Q: What is the target?

A: It is a DUF6968 family protein from an unclassified Neisseria, possibly just one domain. The site spans a helix, the neighboring strands and nearby loops.

Q: The target sequence is MTKTALLSRHNAFAHRVLEVAGQPGETVEVFIGKPEIYHDNEEEWIRHYRIVGAGKDFNFGVIGIDGIQALQHALTLIDASIIGADMQLTWLGQDDLGFVKSETS

The starting design, a helical minibinder, is YPRDRAEAMEEFGELLERFQDDDDVSDDEIRELVELFVEAFGLPAEDGEDREEFIELLYGLFGKDRKRFFGILRSQYEARRRRYRLN

Co-folded model of the target and the binder:
Amino acid sequence: MTKTALLSRHNAFAHRVLEVAGQPGETVEVFIGKPEIYHDNEEEWIRHYRIVGAGKDFNFGVIGIDGIQALQHALTLIDASIIGADMQLTWLGQDDLGFVKSETS
Amino acid sequence: YPRDRAEAMEEFGELLERFQDDDDVSDDEIRELVELFVEAFGLPAEDGEDREEFIELLYGLFGKDRKRFFGILRSQYEARRRRYRLN
Repeated sequence: MTKTALLSRHNAFAHRVLEVAGQPGETVEVFIGKPEIYHDNEEEWIRHYRIVGAGKDFNFGVIGIDGIQALQHALTLIDASIIGADMQLTWLGQDDLGFVKSETS
Repeated sequence: YPRDRAEAMEEFGELLERFQDDDDVSDDEIRELVELFVEAFGLPAEDGEDREEFIELLYGLFGKDRKRFFGILRSQYEARRRRYRLN
């Protein structure tokens, strides 16, 4: 079992840079790791994610029944983490950060 | 590992069903639910600081968006429950 190195541009599967609302030039970076089989059990997959910036550095893993579910949960929990930490972030100048589909209708 | 993950899933499911329809659920009960979620679906318990941070974030979500909090937990439970029954 490989212990995941701290996520960065060099080892992440995906990366997004967000801006702190009202603080130009202040950023928060989100990294999502590659899908990994958890505990040599092909029926448990883990997806790591990291949220770093604005004085925060969260490093978590999320388990799903396959790599797709683990990714879906990671995206949901990234959004949940940002809300739970009360971070005020924008992406491309908008409040919708693009991790989870926004439902307005 | 430790406690059988199926056992953790069963306990989580029982608390989830009881708590999501209960307007009077206490902070301690929600924290217990979040701890079970982490055991079943979140971080392996290799770093207490990371685990504690994740629990705090989920608890914060409950305070800010109760519907999304329970929606996430139920979605995870239902997916794992179906797989568990197939095994």

How should I read the results?

A: Every structure and binding effect here comes from calculation, not experiment. Mutated residues are the binder's, and the partners they touch are the target's. Each mutant is compared with the baseline, the best design so far.

Q: What about leucine in place of Gly42, glutamine in place of Asp50 and lysine in place of Arg68?

A: Gly42 grazes Gly61 and Ile63, Asp50 grazes Asn59 and Phe60, and Arg68 pairs with Asp79 and rests on Ile83. Predicted binding is improved, so this becomes the baseline. Gln50 hydrogen-bonds to Asn59's backbone and packs against Phe60, plausibly thanks to its longer reach. Lys68 keeps the salt bridge, and Leu42 touches only lightly.

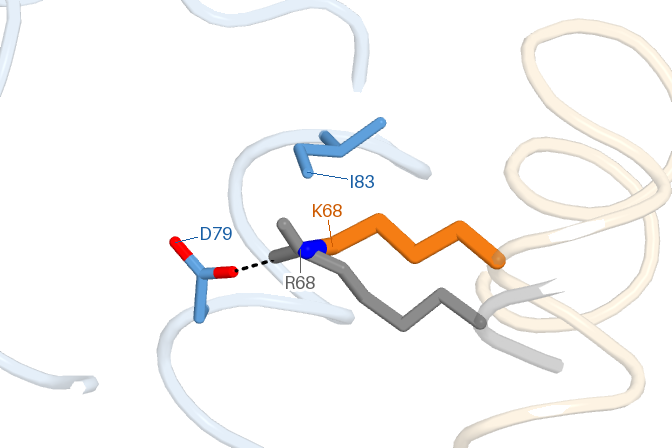
Lysine in place of Arg68 near Asp79 and Ile83, with the old side chain gray, the new orange and target residues blue. These views use one predicted model apiece and draw its polar contacts as dashes; the discussion ignores those that don't recur across predictions.

Q: And tyrosine in place of Phe37, alanine in place of Leu42, arginine in place of Pro44 and glutamine in place of Glu46?

A: Phe37 touches Leu77, Leu42 brushes Gly61, Ile63 and Leu77, Pro44 brushes Tyr38, and Glu46 has no steady partner. The mutant comes out ahead in the prediction and is kept. Tyr37 hydrogen-bonds to His73, Gln46 touches Lys3, and Arg44 lies against Tyr38, Ile46 and Ile63. Ala42 and Arg44 form backbone hydrogen bonds with Ile63 and Gly61. Removing proline frees a backbone NH, which may help the loop pair with this strand.

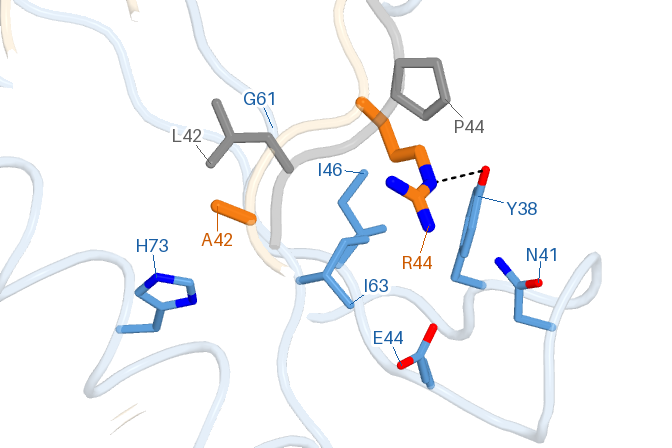
Alanine in place of Leu42 and arginine in place of Pro44, near Tyr38, Gly61 and Ile63.

Q: Arginine in place of both Lys64 and Gly71, with methionine in place of Gln76?

A: Lys64 pairs with Asp86 and touches Ile83, Gly71 has no partner, and Gln76 hydrogen-bonds to Gln69 and His73. Computed binding goes down. Arg64 keeps the salt bridge and Arg71 finds nothing. Met76 offers only packing, so the lost hydrogen bonds may contribute.

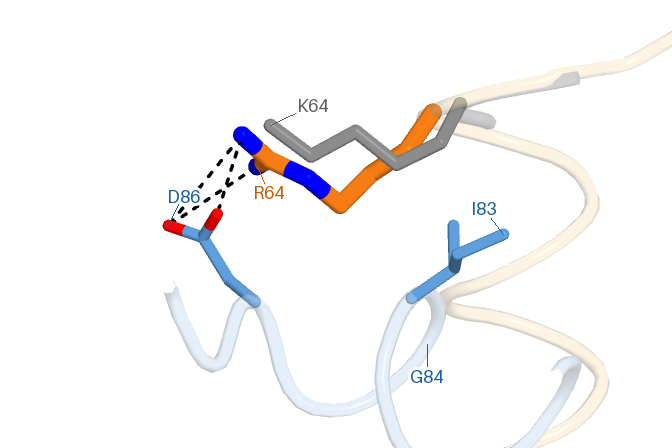
Arginine in place of Lys64, near Ile83 and Asp86.

Q: How about tyrosine in place of Arg5, leucine in place of Phe54, glycine in place of Arg80 and phenylalanine in place of Tyr84?

A: Both arginines pair with Glu44, which Tyr84 skims, and Phe54 spans Phe60 and Leu77. This is inferior by the score. Leu54 retains only Phe60, and the other replacements touch nothing steadily. Lost charge pairing and thinner packing could both matter.

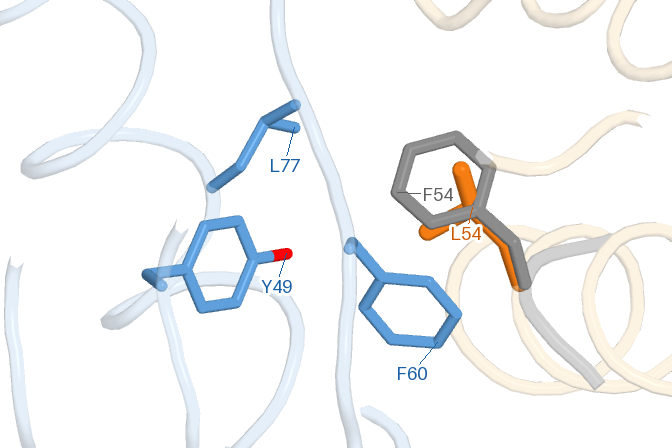
Leucine in place of Phe54, near Phe60 and Leu77.

Q: What of arginine in place of Leu61 and lysine in place of Arg80?

A: Leu61 rests on Ile83, while Arg80 meets Glu44 and Ile65. Predicted binding is sharply reduced. Lys80 preserves those contacts. Arg61 brings charge against nonpolar Ala80 and Ile83, and the binder's Lys68 loses Asp79, suggesting a disturbed patch.

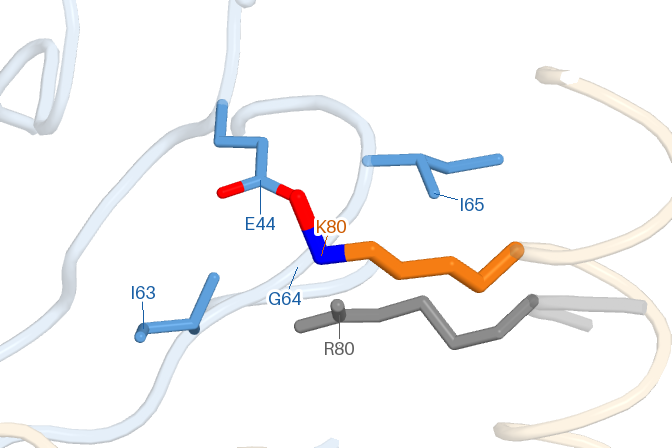
Lysine in place of Arg80, near Glu44 and Ile65.

Q: Arginine in place of Leu57 and asparagine in place of Lys68?

A: Leu57 nestles among Phe58, Phe60, Ser81 and Ala85, and Lys68 pairs with Asp79. The mutant falls far behind in the prediction, with no reliable bound arrangement. Burying a charge and removing a salt bridge are both plausible causes.

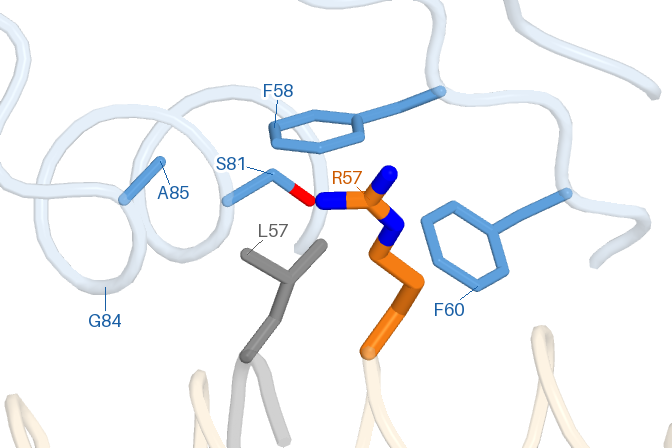
Arginine in place of Leu57, near Phe58, Phe60, Ser81 and Ala85.

Q: And lysine in place of Arg44, tyrosine in place of Leu57 and histidine in place of Tyr84?

A: Arg44 contacts Tyr38, Ile46, Gly61 and Ile63, Leu57 fills its pocket, and Tyr84 skims Glu42 and Glu44. Computed binding drops steeply, and the mutant's placement is uncertain. Tyrosine may be too bulky for the pocket.

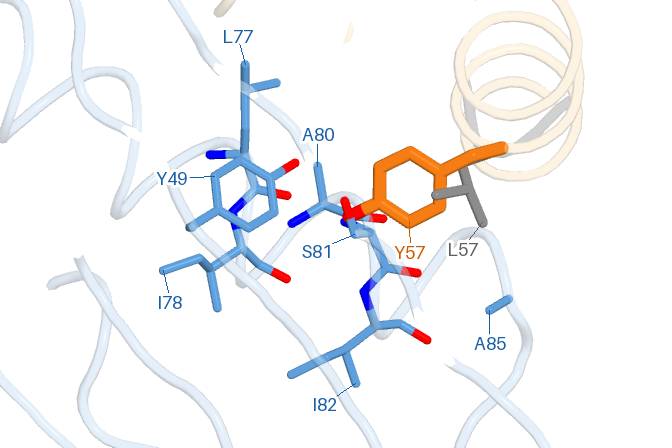
Tyrosine in place of Leu57, overlaid on the earlier design's pose, near Leu77, Ser81 and Ala85.

Q: What about serine in place of Pro2 and proline in place of Gly60?

A: Pro2 has no partner, and Gly60 brushes Gly84. The pair is expected to reduce affinity. Their contacts stay the same, though the binder's Lys64 shifts toward Ile83's backbone. Proline may distort the binder's third helix.

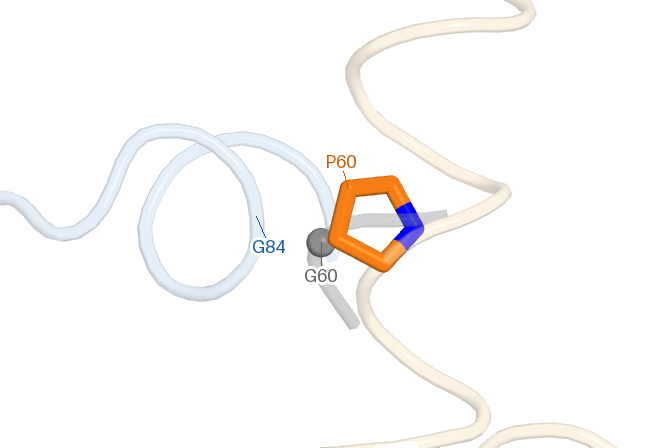
Proline in place of Gly60, near Gly84.

Q: Valine in place of Phe41, methionine in place of Leu43 and glutamate in place of Gln46?

A: In this loop, Phe41 grazes Ile63 and His73, Leu43 touches Phe60, and Gln46 touches Lys3. The mutant is superior by the score and becomes the baseline. Unchanged contacts leave the gain unexplained, although glutamate's charge should suit Lys3.

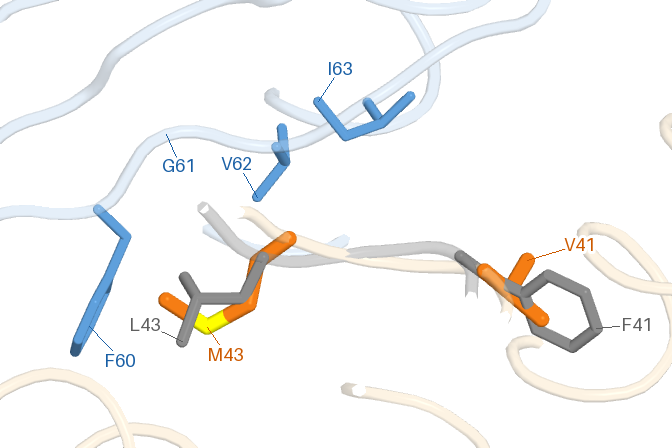
Methionine in place of Leu43 and valine in place of Phe41, near Phe60 and Ile63.

Q: How about serine in place of Ala42, tyrosine in place of both Arg44 and Phe54, and arginine in place of Lys64?

A: Ala42 and Arg44 bond to the strand's backbone, Phe54 covers Phe60 and Leu77, and Lys64 pairs with Asp86. Predicted binding is greatly reduced. These contacts survive, but the binder's Tyr37 and Gln76 lose hydrogen bonds to His73 and Gln69, respectively. Tyr54's hydroxyl may be unwelcome in nonpolar surroundings.

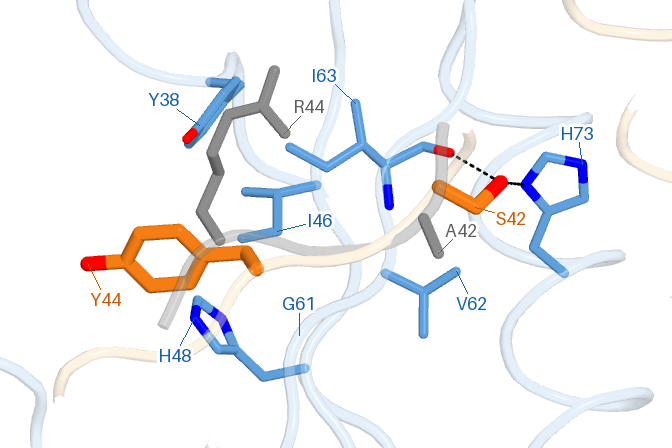
Tyrosine in place of Arg44 and serine in place of Ala42, near Tyr38, Gly61 and Ile63.

Q: Glutamine in place of Glu53 and leucine in place of Gln76?

A: Glu53 lies against Phe58 and Phe60, and Gln76 bonds to Gln69 and His73. This comes out far behind in the prediction. Gln53 packs as before. Leu76 touches His73 and Leu77 without hydrogen bonds, and the binder's Tyr37 also loses its bond to His73, perhaps leaving that polar residue unsatisfied.

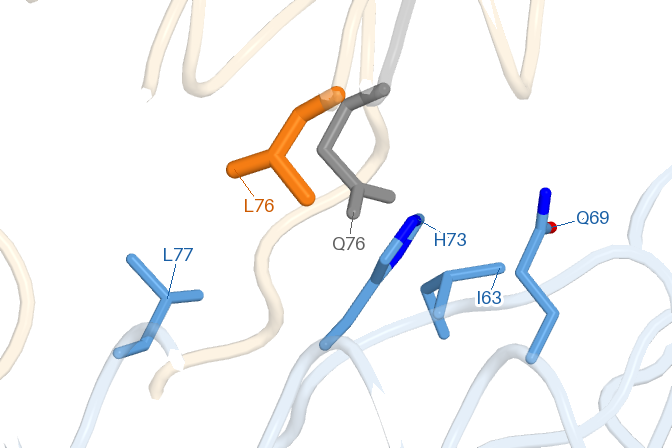
Leucine in place of Gln76, near Gln69, His73 and Leu77.

Q: And tyrosine in place of Arg5, phenylalanine in place of Tyr37 and methionine in place of Phe54?

A: Arg5 pairs with Glu44, Tyr37 bonds to His73, and Phe54 spans Phe60 and Leu77. Computed binding goes down. Tyr5 and Phe37 have no steady partners, and Met54 misses Leu77. Any of these losses could contribute.

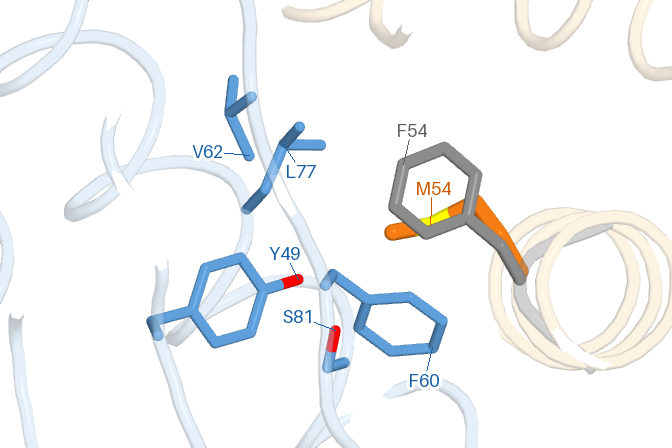
Methionine in place of Phe54, near Phe60 and Leu77.

Q: What of glycine in place of Val41 and valine in place of Ile55?

A: Val41 grazes Ile63 and His73, while Ile55 has no partner. The pair is expected to enhance affinity and joins the baseline. Gly41 just brushes Ile63. The binder's Met43 gains Val62, though its Gln76 loses the hydrogen bond to His73. Glycine may let the loop settle better, but the contacts give no clear reason.

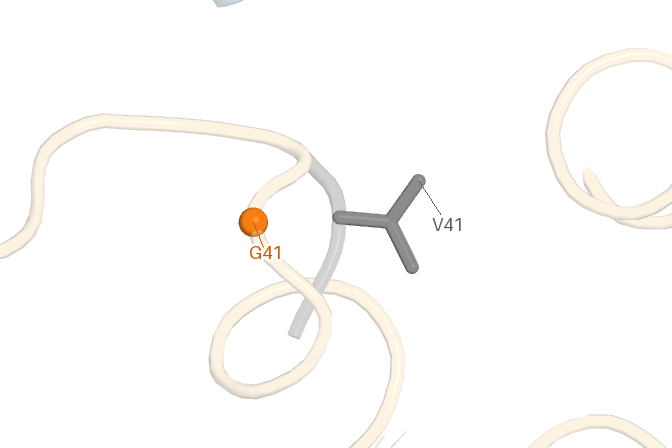
Glycine in place of Val41, with no target residue near enough to draw.

Q: Alanine in place of Leu58, isoleucine in place of Leu61, leucine in place of Lys68 and histidine in place of Arg80?

A: Leu58 skims Leu77 and Ala80, Leu61 covers Ala80 and Ile83, and Lys68 and Arg80 pair with Asp79 and Glu44. The mutant is far inferior by the score. Ala58 loses contact, Ile61 and Leu68 miss Ile83, and His80 only hydrogen-bonds to Glu44. Lost salt bridges and poorer packing probably add up.

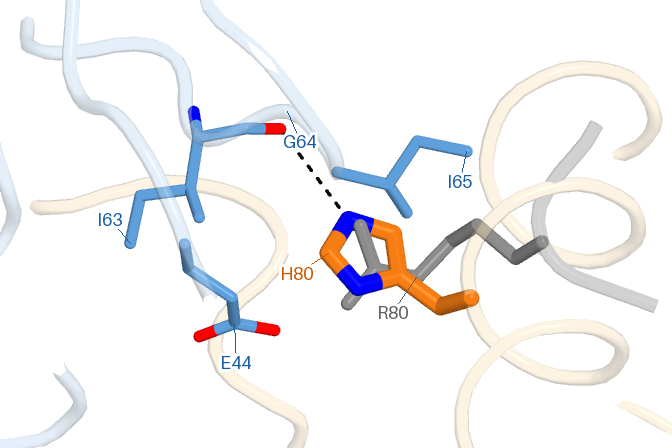
Histidine in place of Arg80, near Glu44 and Ile63.

Q: How about arginine in place of both Glu32 and Lys64, with glutamine in place of Glu53?

A: Glu32 has no partner, Lys64 meets Ile83 and Asp86, and Glu53 touches Phe58 and Phe60. Predicted binding is essentially unchanged, so the baseline stays. Contacts persist, suggesting position 53 needs no charge and position 64 accepts either positive residue.

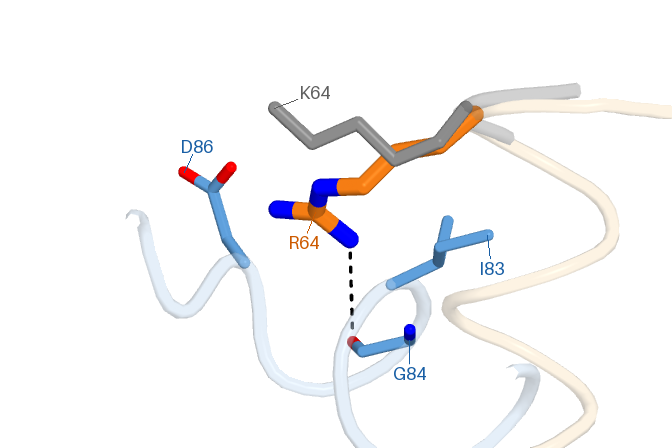
Arginine in place of Lys64, beside Ile83 and Asp86.

Q: Glutamine in place of Glu53, alanine in place of Phe54 and methionine in place of Gln76?

A: Glu53 touches Phe58 and Phe60, Phe54 covers Phe60 and Leu77, and Gln76 bonds to Gln69. This comes out behind in the prediction. Gln53 loses Phe60, Ala54 loses Leu77, and Met76 only packs against His73. Removing the large ring likely leaves a gap.

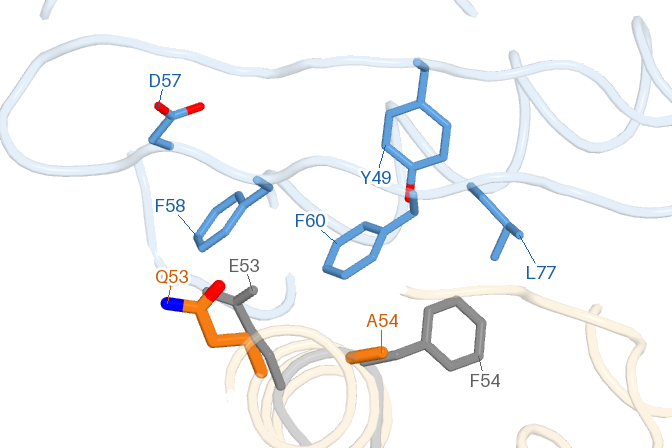
Glutamine in place of Glu53 and alanine in place of Phe54, near Phe58, Phe60 and Leu77.

Q: And lysine in place of Arg5, arginine in place of Leu57 and asparagine in place of Arg80?

A: The original arginines pair with Glu44, and Leu57 occupies its pocket. Computed binding goes down sharply. Lys5 and Asn80 miss Glu44, though the binder's Arg83 picks it up. Arg57 loses Phe60 and Ser81, consistent with charge fitting poorly there.

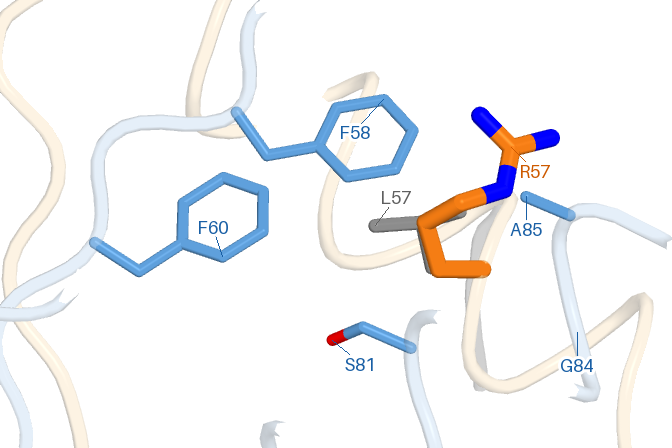
Arginine in place of Leu57, beside Phe58, Phe60 and Ala85.

Q: What about arginine in place of Lys64 and methionine in place of Gln76?

A: Lys64 pairs with Asp86, while Gln76 bonds to Gln69 and touches His73. The score is about level, and the baseline stays. Arg64 keeps the salt bridge, and Met76 only grazes His73. Glutamine may matter less now that its hydrogen bond to His73 is already gone.

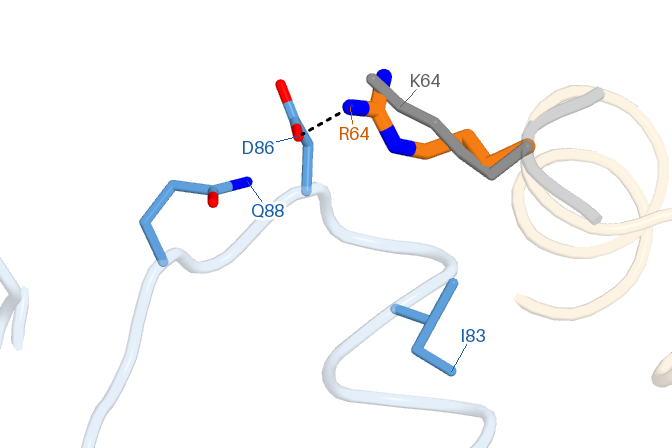
Arginine in place of Lys64, near Ile83, Asp86 and Gln88.

Q: Which design is best overall?

A: The one that introduces Gly41 and Val55. It has a confidently modelled interface and is far ahead of the start in predicted binding.

Its sequence is YPRDRAEAMEEFGELLERFQDDDDVSDDEIRELVELYVEAGAMRAEDGEQREEFVELLYGLFGKDRKKFFGILRSQYEARRRRYRLN

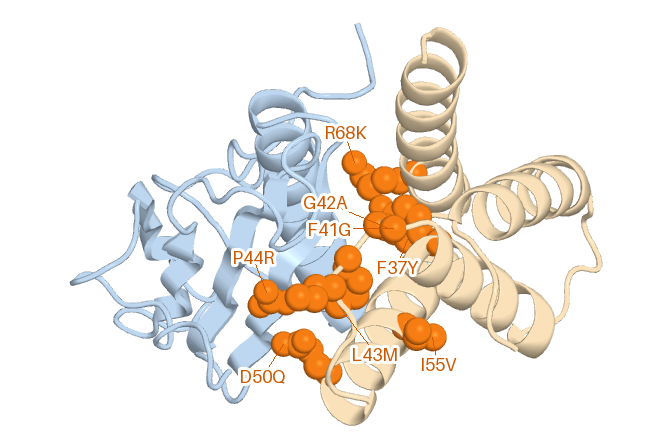
The final complex, with the target pale blue, the binder pale orange and side chains that differ from the start as orange spheres.

Q: What does this target want from a binder?

A: The predictions favor a nonpolar center, with the binder's Phe54, Leu57 and Leu61 covering the target's Phe58, Phe60, Leu77, Ala80 and Ile83. Beside it, they favor a small residue at binder position 41, backbone bonds from Ala42 and Arg44 to the target's strand, and hydrogen bonds from Gln50 to Asn59 and Tyr37 to His73.

Around the rim, they favor complementary charges: the binder's Arg5 and Arg80 for Glu44, Lys68 for Asp79, lysine or arginine at 64 for Asp86, and Glu46 for Lys3.

They disfavor charge at binder positions 57 and 61, tyrosine at 54 or 57, smaller side chains at 54, leucine at 76 and proline within the third helix. Since mutations always come in groups, each individual preference remains an inference.